# A helical minibinder on a fibronectin type-III domain of collagen XX

A phenylalanine lay exposed on a β-sheet of the target, the fibronectin type-III domain of the human collagen alpha-1(XX) chain, among aliphatic and charged side chains. A 69-residue minibinder was modelled against this surface. All structures and binding effects described here were computed, not measured, and may be mistaken.

Target sequence: APTSLVLSQVTSSSIRLSWTPAPRHPLKYLIVWRASRGGTPREVVVEGPAASTELHNLASRTEYLVSVFPIYEGGVGEGLRGLVTTAPLP

Starting binder: SKDESFMIIIILLLAYFKKKIREGDDDDEDEDIHWIANHMLNRAEEKGFGDPKLNELKPIAKELVKAHQ

Predicted structure:
């Protein structure tokens, strides 16, 4: 299972997600996020060799819940969770 | 196709959540299971996929959302 979700390069509208992949990469990752206060979640699917991605078009000064799930041929593995707040508008 | 891959991911995720809820002893498998399941079900409905396995899992996904509310 992947480990060590890191949320970095935080701007007012974007966040970079990085994780430590397991020795065998999954087919894909499902990444799902929403504002902690509520709202419509969003998702993206990235290919299995990836160990990072960037979330775009986020609201400023907003706390987000982020989850990453590895998708294997036989099913979903243990997920990672993180919490991050975007920067204020410049 | 990407749409077909997305539906497979949803089916696998909902099946995974069903197992976690049924096998867990604590009720704090957190709110993440509930809002994620609800979101992914809504996305499947938006795309109009009528996959029989997803239809089989819809009642379980709805119960996950209902139990949280």
């Amino acid at each position: 299972a992947p480990t060590s979700l890191v949320l970095s390069q935080v701007t007012s509208s974007s966040i970079r997600l990085s994780w430590t992949p397991a020795p065998r990469h999954p087919l894909k990752y499902l990444i799902v996020w929403r504002a902690s206060r509520g709202g419509t979640p969003r998702e993206v699917v990235v290919e299995g060799p990836a160990a990072s991605t960037e979330l775009h078009n986020l609201a400023s000064r907003t706390e987000y819940l982020v989850s990453v799930f590895p998708i294997y041929e036989g099913g979903v593995g243990e997920g990672l969770r993180g919490l991050v707040t975007t920067a204020p508008l410049p | 196709s990407k749409d077909e891959s997305f539906m497979i991911i949803i089916i696998l995720l909902l099946a995974y959540f069903k197992k976690k809820i049924r096998e867990g002893d604590d009720d704090d498998e957190d709110e993440d299971i509930h809002w994620i399941a609800n979101h992914m079900l809504n996305r499947a409905e938006e795309k109009g996929f009528g996959d029989p396995k997803l239809n089989e899992l819809k009642p379980i996904a709805k119960e996950l959302v209902k139990a949280h509310q």

That phenylalanine, target F69, touched L13, Y16 and F17 of the binder's first helix and I36 of its second. Each mutant was made from the best design so far, and all replacements were in the binder.

## The aromatic contacts across the sheet

Y16N+I36W altered two neighbours of target F69: binder Y16, which also touched target V76, and binder I36, which also touched target V32. With these replacements, the binder was expected to bind far less tightly. No reliable complex emerged. Lost ring packing or crowding by tryptophan could have been responsible, and the starting design was retained.

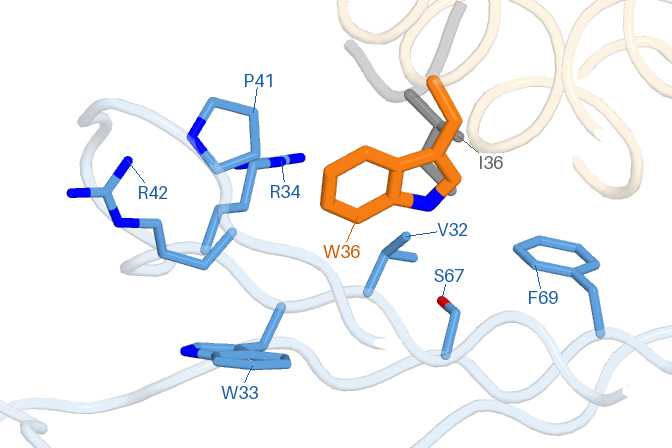
I36W near target V32, R34, P41 and F69, with the old side chain gray, the new one orange and target residues blue. These views use one predicted model apiece and draw its polar contacts as dashes; a bond that most other predictions lack is treated as absent in the text.

In S5Q+L12M+D30W+W35Y, the original tryptophan had covered target V32, W33, R34 and P41. Binder S5 had grazed target K28, L12 had met target G75, and D30 had no lasting partner. Together, the replacements compromised predicted affinity. Of the tryptophan's contacts, tyrosine kept only R34, while the other replaced positions behaved as before. The smaller ring was thus the likeliest cause.

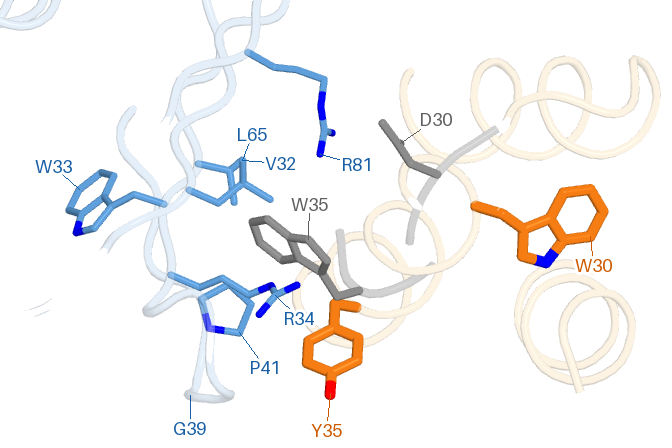
W35Y and D30W, with target V32, W33, R34, P41 and R81.

F6Y+I9W+Y16M+W35Q changed binder Y16 and W35 along with F6, which had rested on target E43 and V45, and I9, which had met target L30, V45 and I71. Relative to the starting design, it made the predicted interaction much weaker. The binder could not be placed with confidence, and with so much packing altered, no replacement could be singled out.

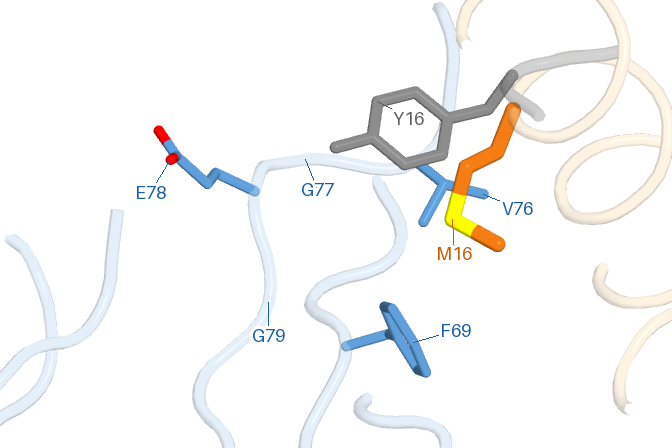
Y16M beside target F69, V76 and E78.

L13M+D32T+H39F+F49W replaced a leucine lying on target F69 and V76, an aspartate paired with target R81, a histidine that touched target P41 and hydrogen-bonded to target E43, and a loop residue without steady contact. This mutant was predicted to perform worse than the starting design. Methionine added target L30, threonine traded the salt bridge for a hydrogen bond, and phenylalanine packed more broadly but could not hydrogen-bond to E43. Binder I9, L12 and F17 also lost contacts, so the losses may have outweighed the added packing.

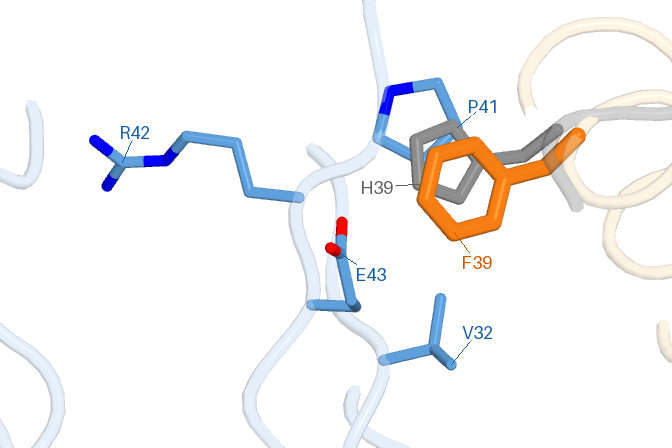
H39F among target V32, P41, R42 and E43.

F6Y+Y16M changed only the rings that had met target E43 and V45, and target F69 and V76. With this pair, the binder was expected to bind much less tightly. Again no dependable arrangement was found, so I9W and W35Q had not been needed for such a loss, though the added hydroxyl and the missing ring could not be judged separately.

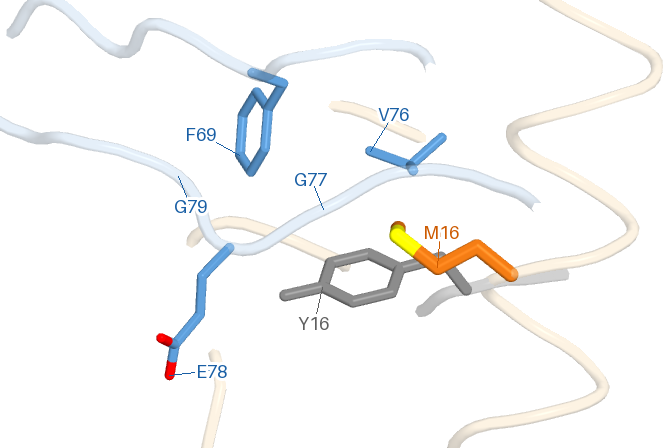
Y16M with target F69 and the stretch from V76 to G79.

## Around target L30 and away from the contact face

L13M+R43K replaced the leucine on target F69 and V76 and the arginine that formed a salt bridge with target E43. Introduced into the binder, the pair greatly improved predicted affinity, giving a new best design so far. Lysine preserved the bridge, while methionine kept the leucine's partners and reached target L30, although binder L12 and M40 each gave up some packing. A longer, flexible chain plausibly fitted this hydrophobic patch better. However, L13M had also appeared in a poorer mutant, and neither replacement was tested alone.

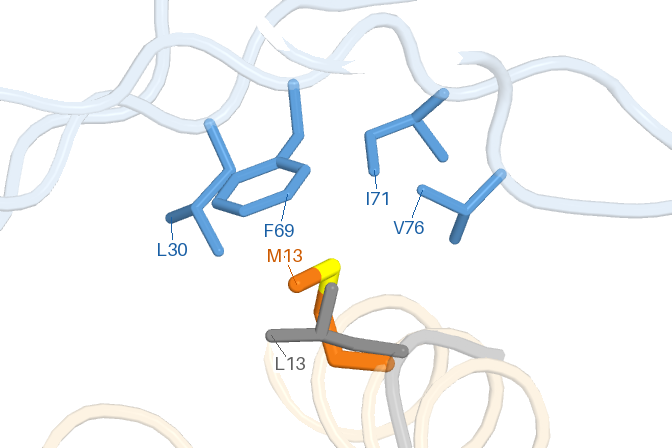
L13M amid target L30, F69, I71 and V76.

D32T+I33F+A37L+M40L involved the aspartate paired with target R81, two positions lacking steady contact, and the methionine on target L30. Relative to the best design so far, it made the modelled interaction far weaker. Binder L40 still met L30, but threonine lost hold of R81, and binder F6 and I9 lost packing. Extra bulk at position 37 might have disturbed the helices, since the other three replacements each appeared elsewhere without an overall penalty.

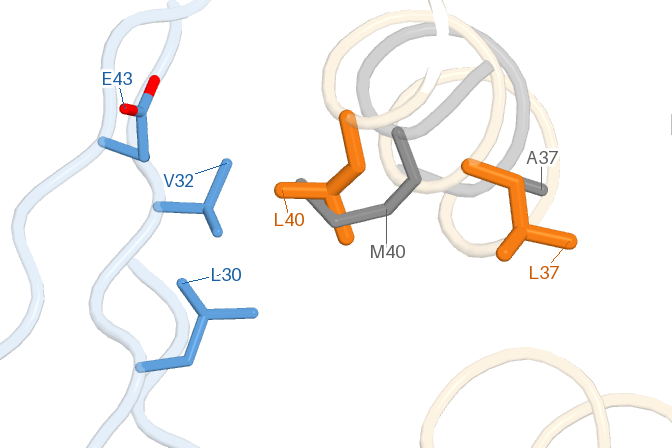
M40L and A37L, with target L30, V32 and E43.

K18I+I33F+N38E+G50D changed only residues with no persistent target contact. This mutant was predicted to perform better than the best design so far and was carried forward. The new residues made no steady contacts either, leaving the gain unexplained by the interface. An effect on the binder's fold or overall charge was possible.

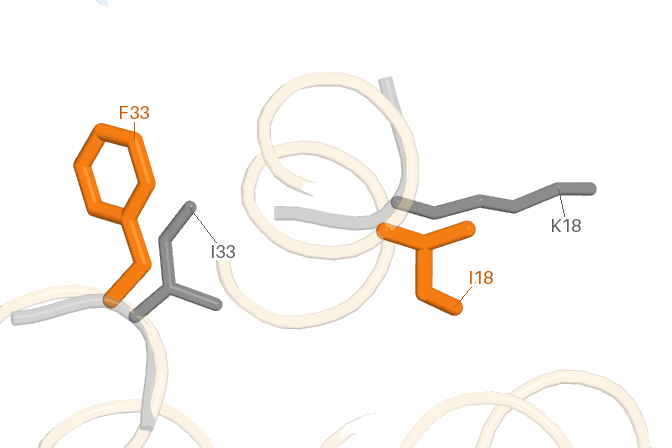
K18I and I33F, with no target residue near enough to be drawn.

## The charged rim

In S5E+D25G+D30Q+M40L, the serine had only brushed target K28, the aspartates had no regular partners, and the methionine had lain on target L30. With these replacements, the binder was expected to bind more tightly, and all four were kept. Glutamate packed against K28 and formed a salt bridge with it, despite the like charge of target E47 nearby. Leucine retained L30, and binder M13 gained target I71. The new ion pair was a plausible contributor, though it was not isolated.

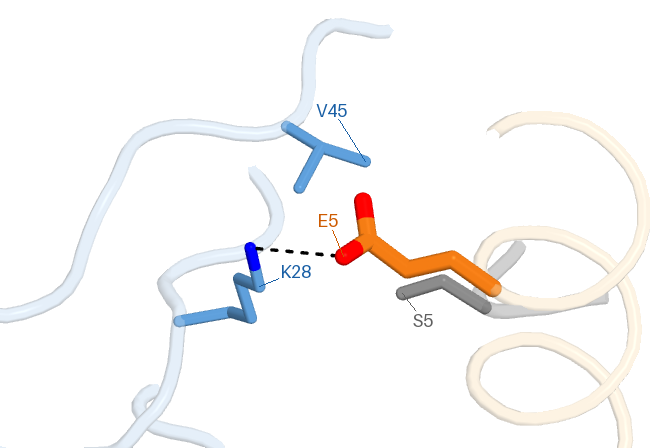
S5E near target K28 and V45.

D28E+D32T+F49W+V65L changed two aspartates near target R81, the first skimming it and the second forming a salt bridge, plus two residues without steady contact. The set left predicted affinity about the same and was not adopted. Glutamate remained marginal, threonine merely packed against R81, and binder E5 and I9 lost some packing. The R81 bridge therefore seemed dispensable here.

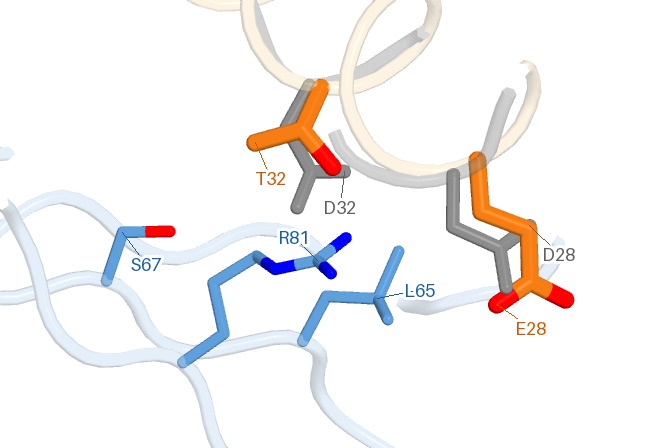
D32T and D28E, with target L65, S67 and R81.

## Target F69 and its flanks

In L12W+M13F+I36W+H39W, the leucine had grazed target I71 and V76, and the methionine had spanned target L30, F69, I71 and V76. The isoleucine had met target V32 and F69, and the histidine target P41 and E43. Relative to the best design so far, the set weakened the predicted interaction. Phenylalanine kept the methionine's partners and binder W12 reached target G74 and G75, but the binder shifted. Despite new contacts with target E78, position 36 left F69, and both the E43 hydrogen bond and the bridge to target K28 disappeared. The combined bulk probably displaced the helices.

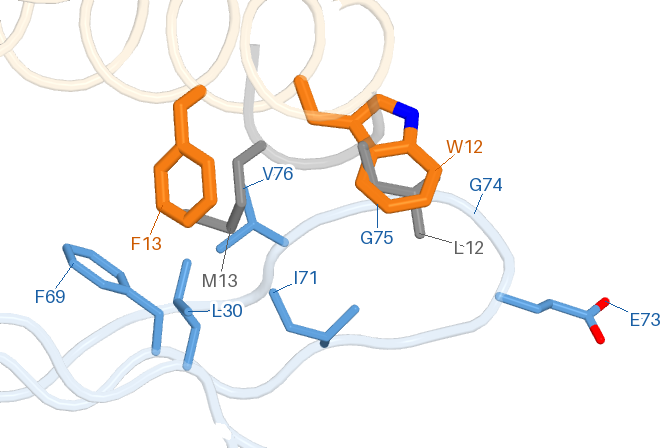
M13F and L12W, with target L30, F69, I71, G74, G75 and V76.

E5Y+F6H+Y16A+I36Y replaced the partner of target K28, the ring on target E43, and two side chains on target F69. This mutant was predicted to perform far worse than the best design so far. It yielded no trustworthy complex from which to read a cause, though earlier mutants altering binder position 6 or 36 had also fared poorly.

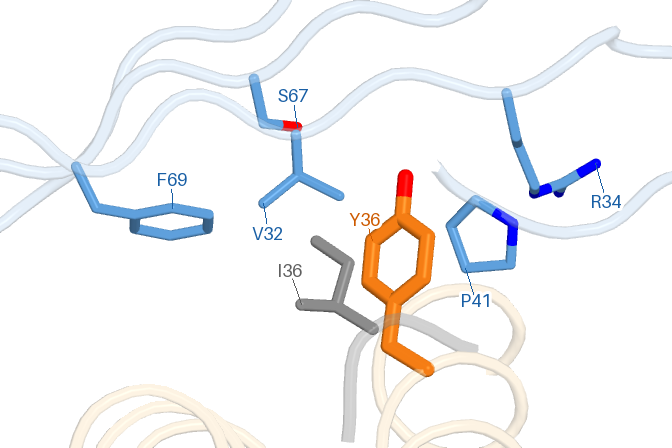
I36Y near target V32, R34, P41, S67 and F69.

F17L+D28E+D32V+H39Y changed another ring on target F69, both aspartates near target R81, and the histidine on target P41 and E43. The binder was expected to bind about as tightly as before, and the set was not kept. Leucine lost F69, valine packed against target L65 and R81, and tyrosine hydrogen-bonded to both E43 and the P41 backbone. New salt bridges, from binder K20 to target E78 and binder E29 to target R81, may have helped offset lost packing.

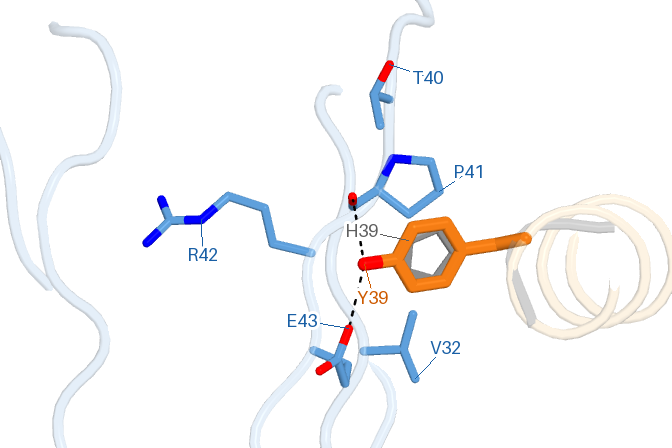
H39Y beside target V32, P41, R42 and E43.

M13F+Y16A replaced two residues on target F69 and V76, of which the methionine also reached target L30 and I71. Predicted affinity was roughly conserved, and the best design so far stood. Phenylalanine retained F69 and V76, alanine touched only V76, and binder K2 gained a salt bridge with target E47. Binder Y16 thus appeared unnecessary, at least with a ring at position 13, so the earlier large losses could not simply be assigned to its removal.

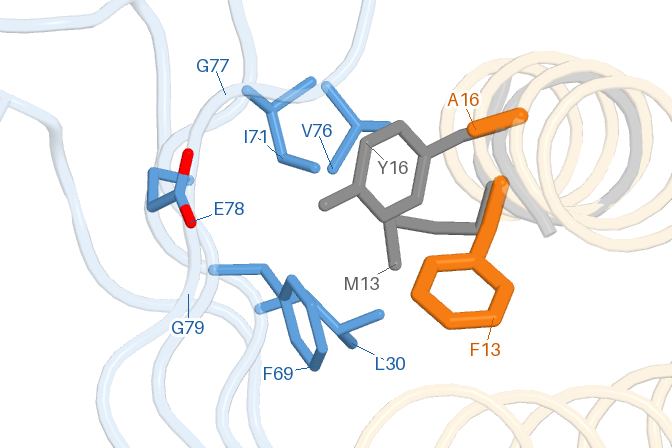
M13F and Y16A, with target L30, F69, I71 and V76.

## The interface as a whole

The best design overall carried L13M+R43K, K18I+I33F+N38E+G50D and S5E+D25G+D30Q+M40L. It was predicted to bind far better than the start, through a confidently modelled interface.

Final binder: SKDEEFMIIIILMLAYFIKKIREGGDDDEQEDFHWIAEHLLNKAEEKGFDDPKLNELKPIAKELVKAHQ

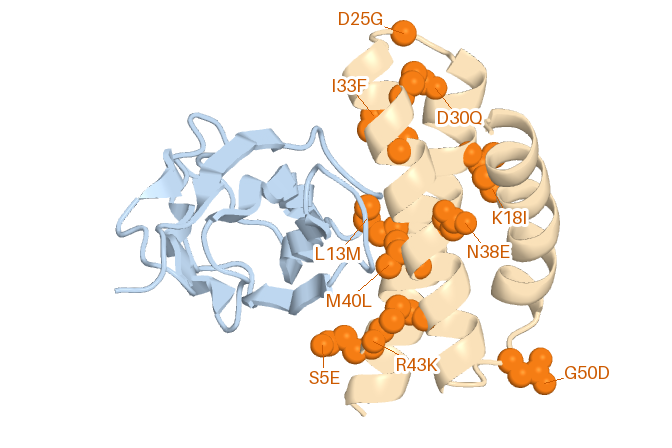
The final complex, with the target pale blue, the binder pale orange and side chains that differ from the start as orange spheres.

The predictions favored hydrophobic cover for target L30, V32, F69, I71 and V76, supplied by binder I9, I36, L40 and a flexible M13, with the rings of Y16 and F17 alongside. They also favored keeping binder F6 against target E43 and the broad ring of W35 over target V32 to R34. At the rim, the preferred design offered an acid at position 5 for target K28, and a lysine at 43 and a hydrogen-bonding ring at 39 for target E43.

Binder positions 16, 17 and 32 could vary in some combinations. The changes to avoid were large aromatics at 36, smaller residues at 35 and polar rings at 6, each of which appeared only in mutants with weaker predicted binding, although always alongside other replacements.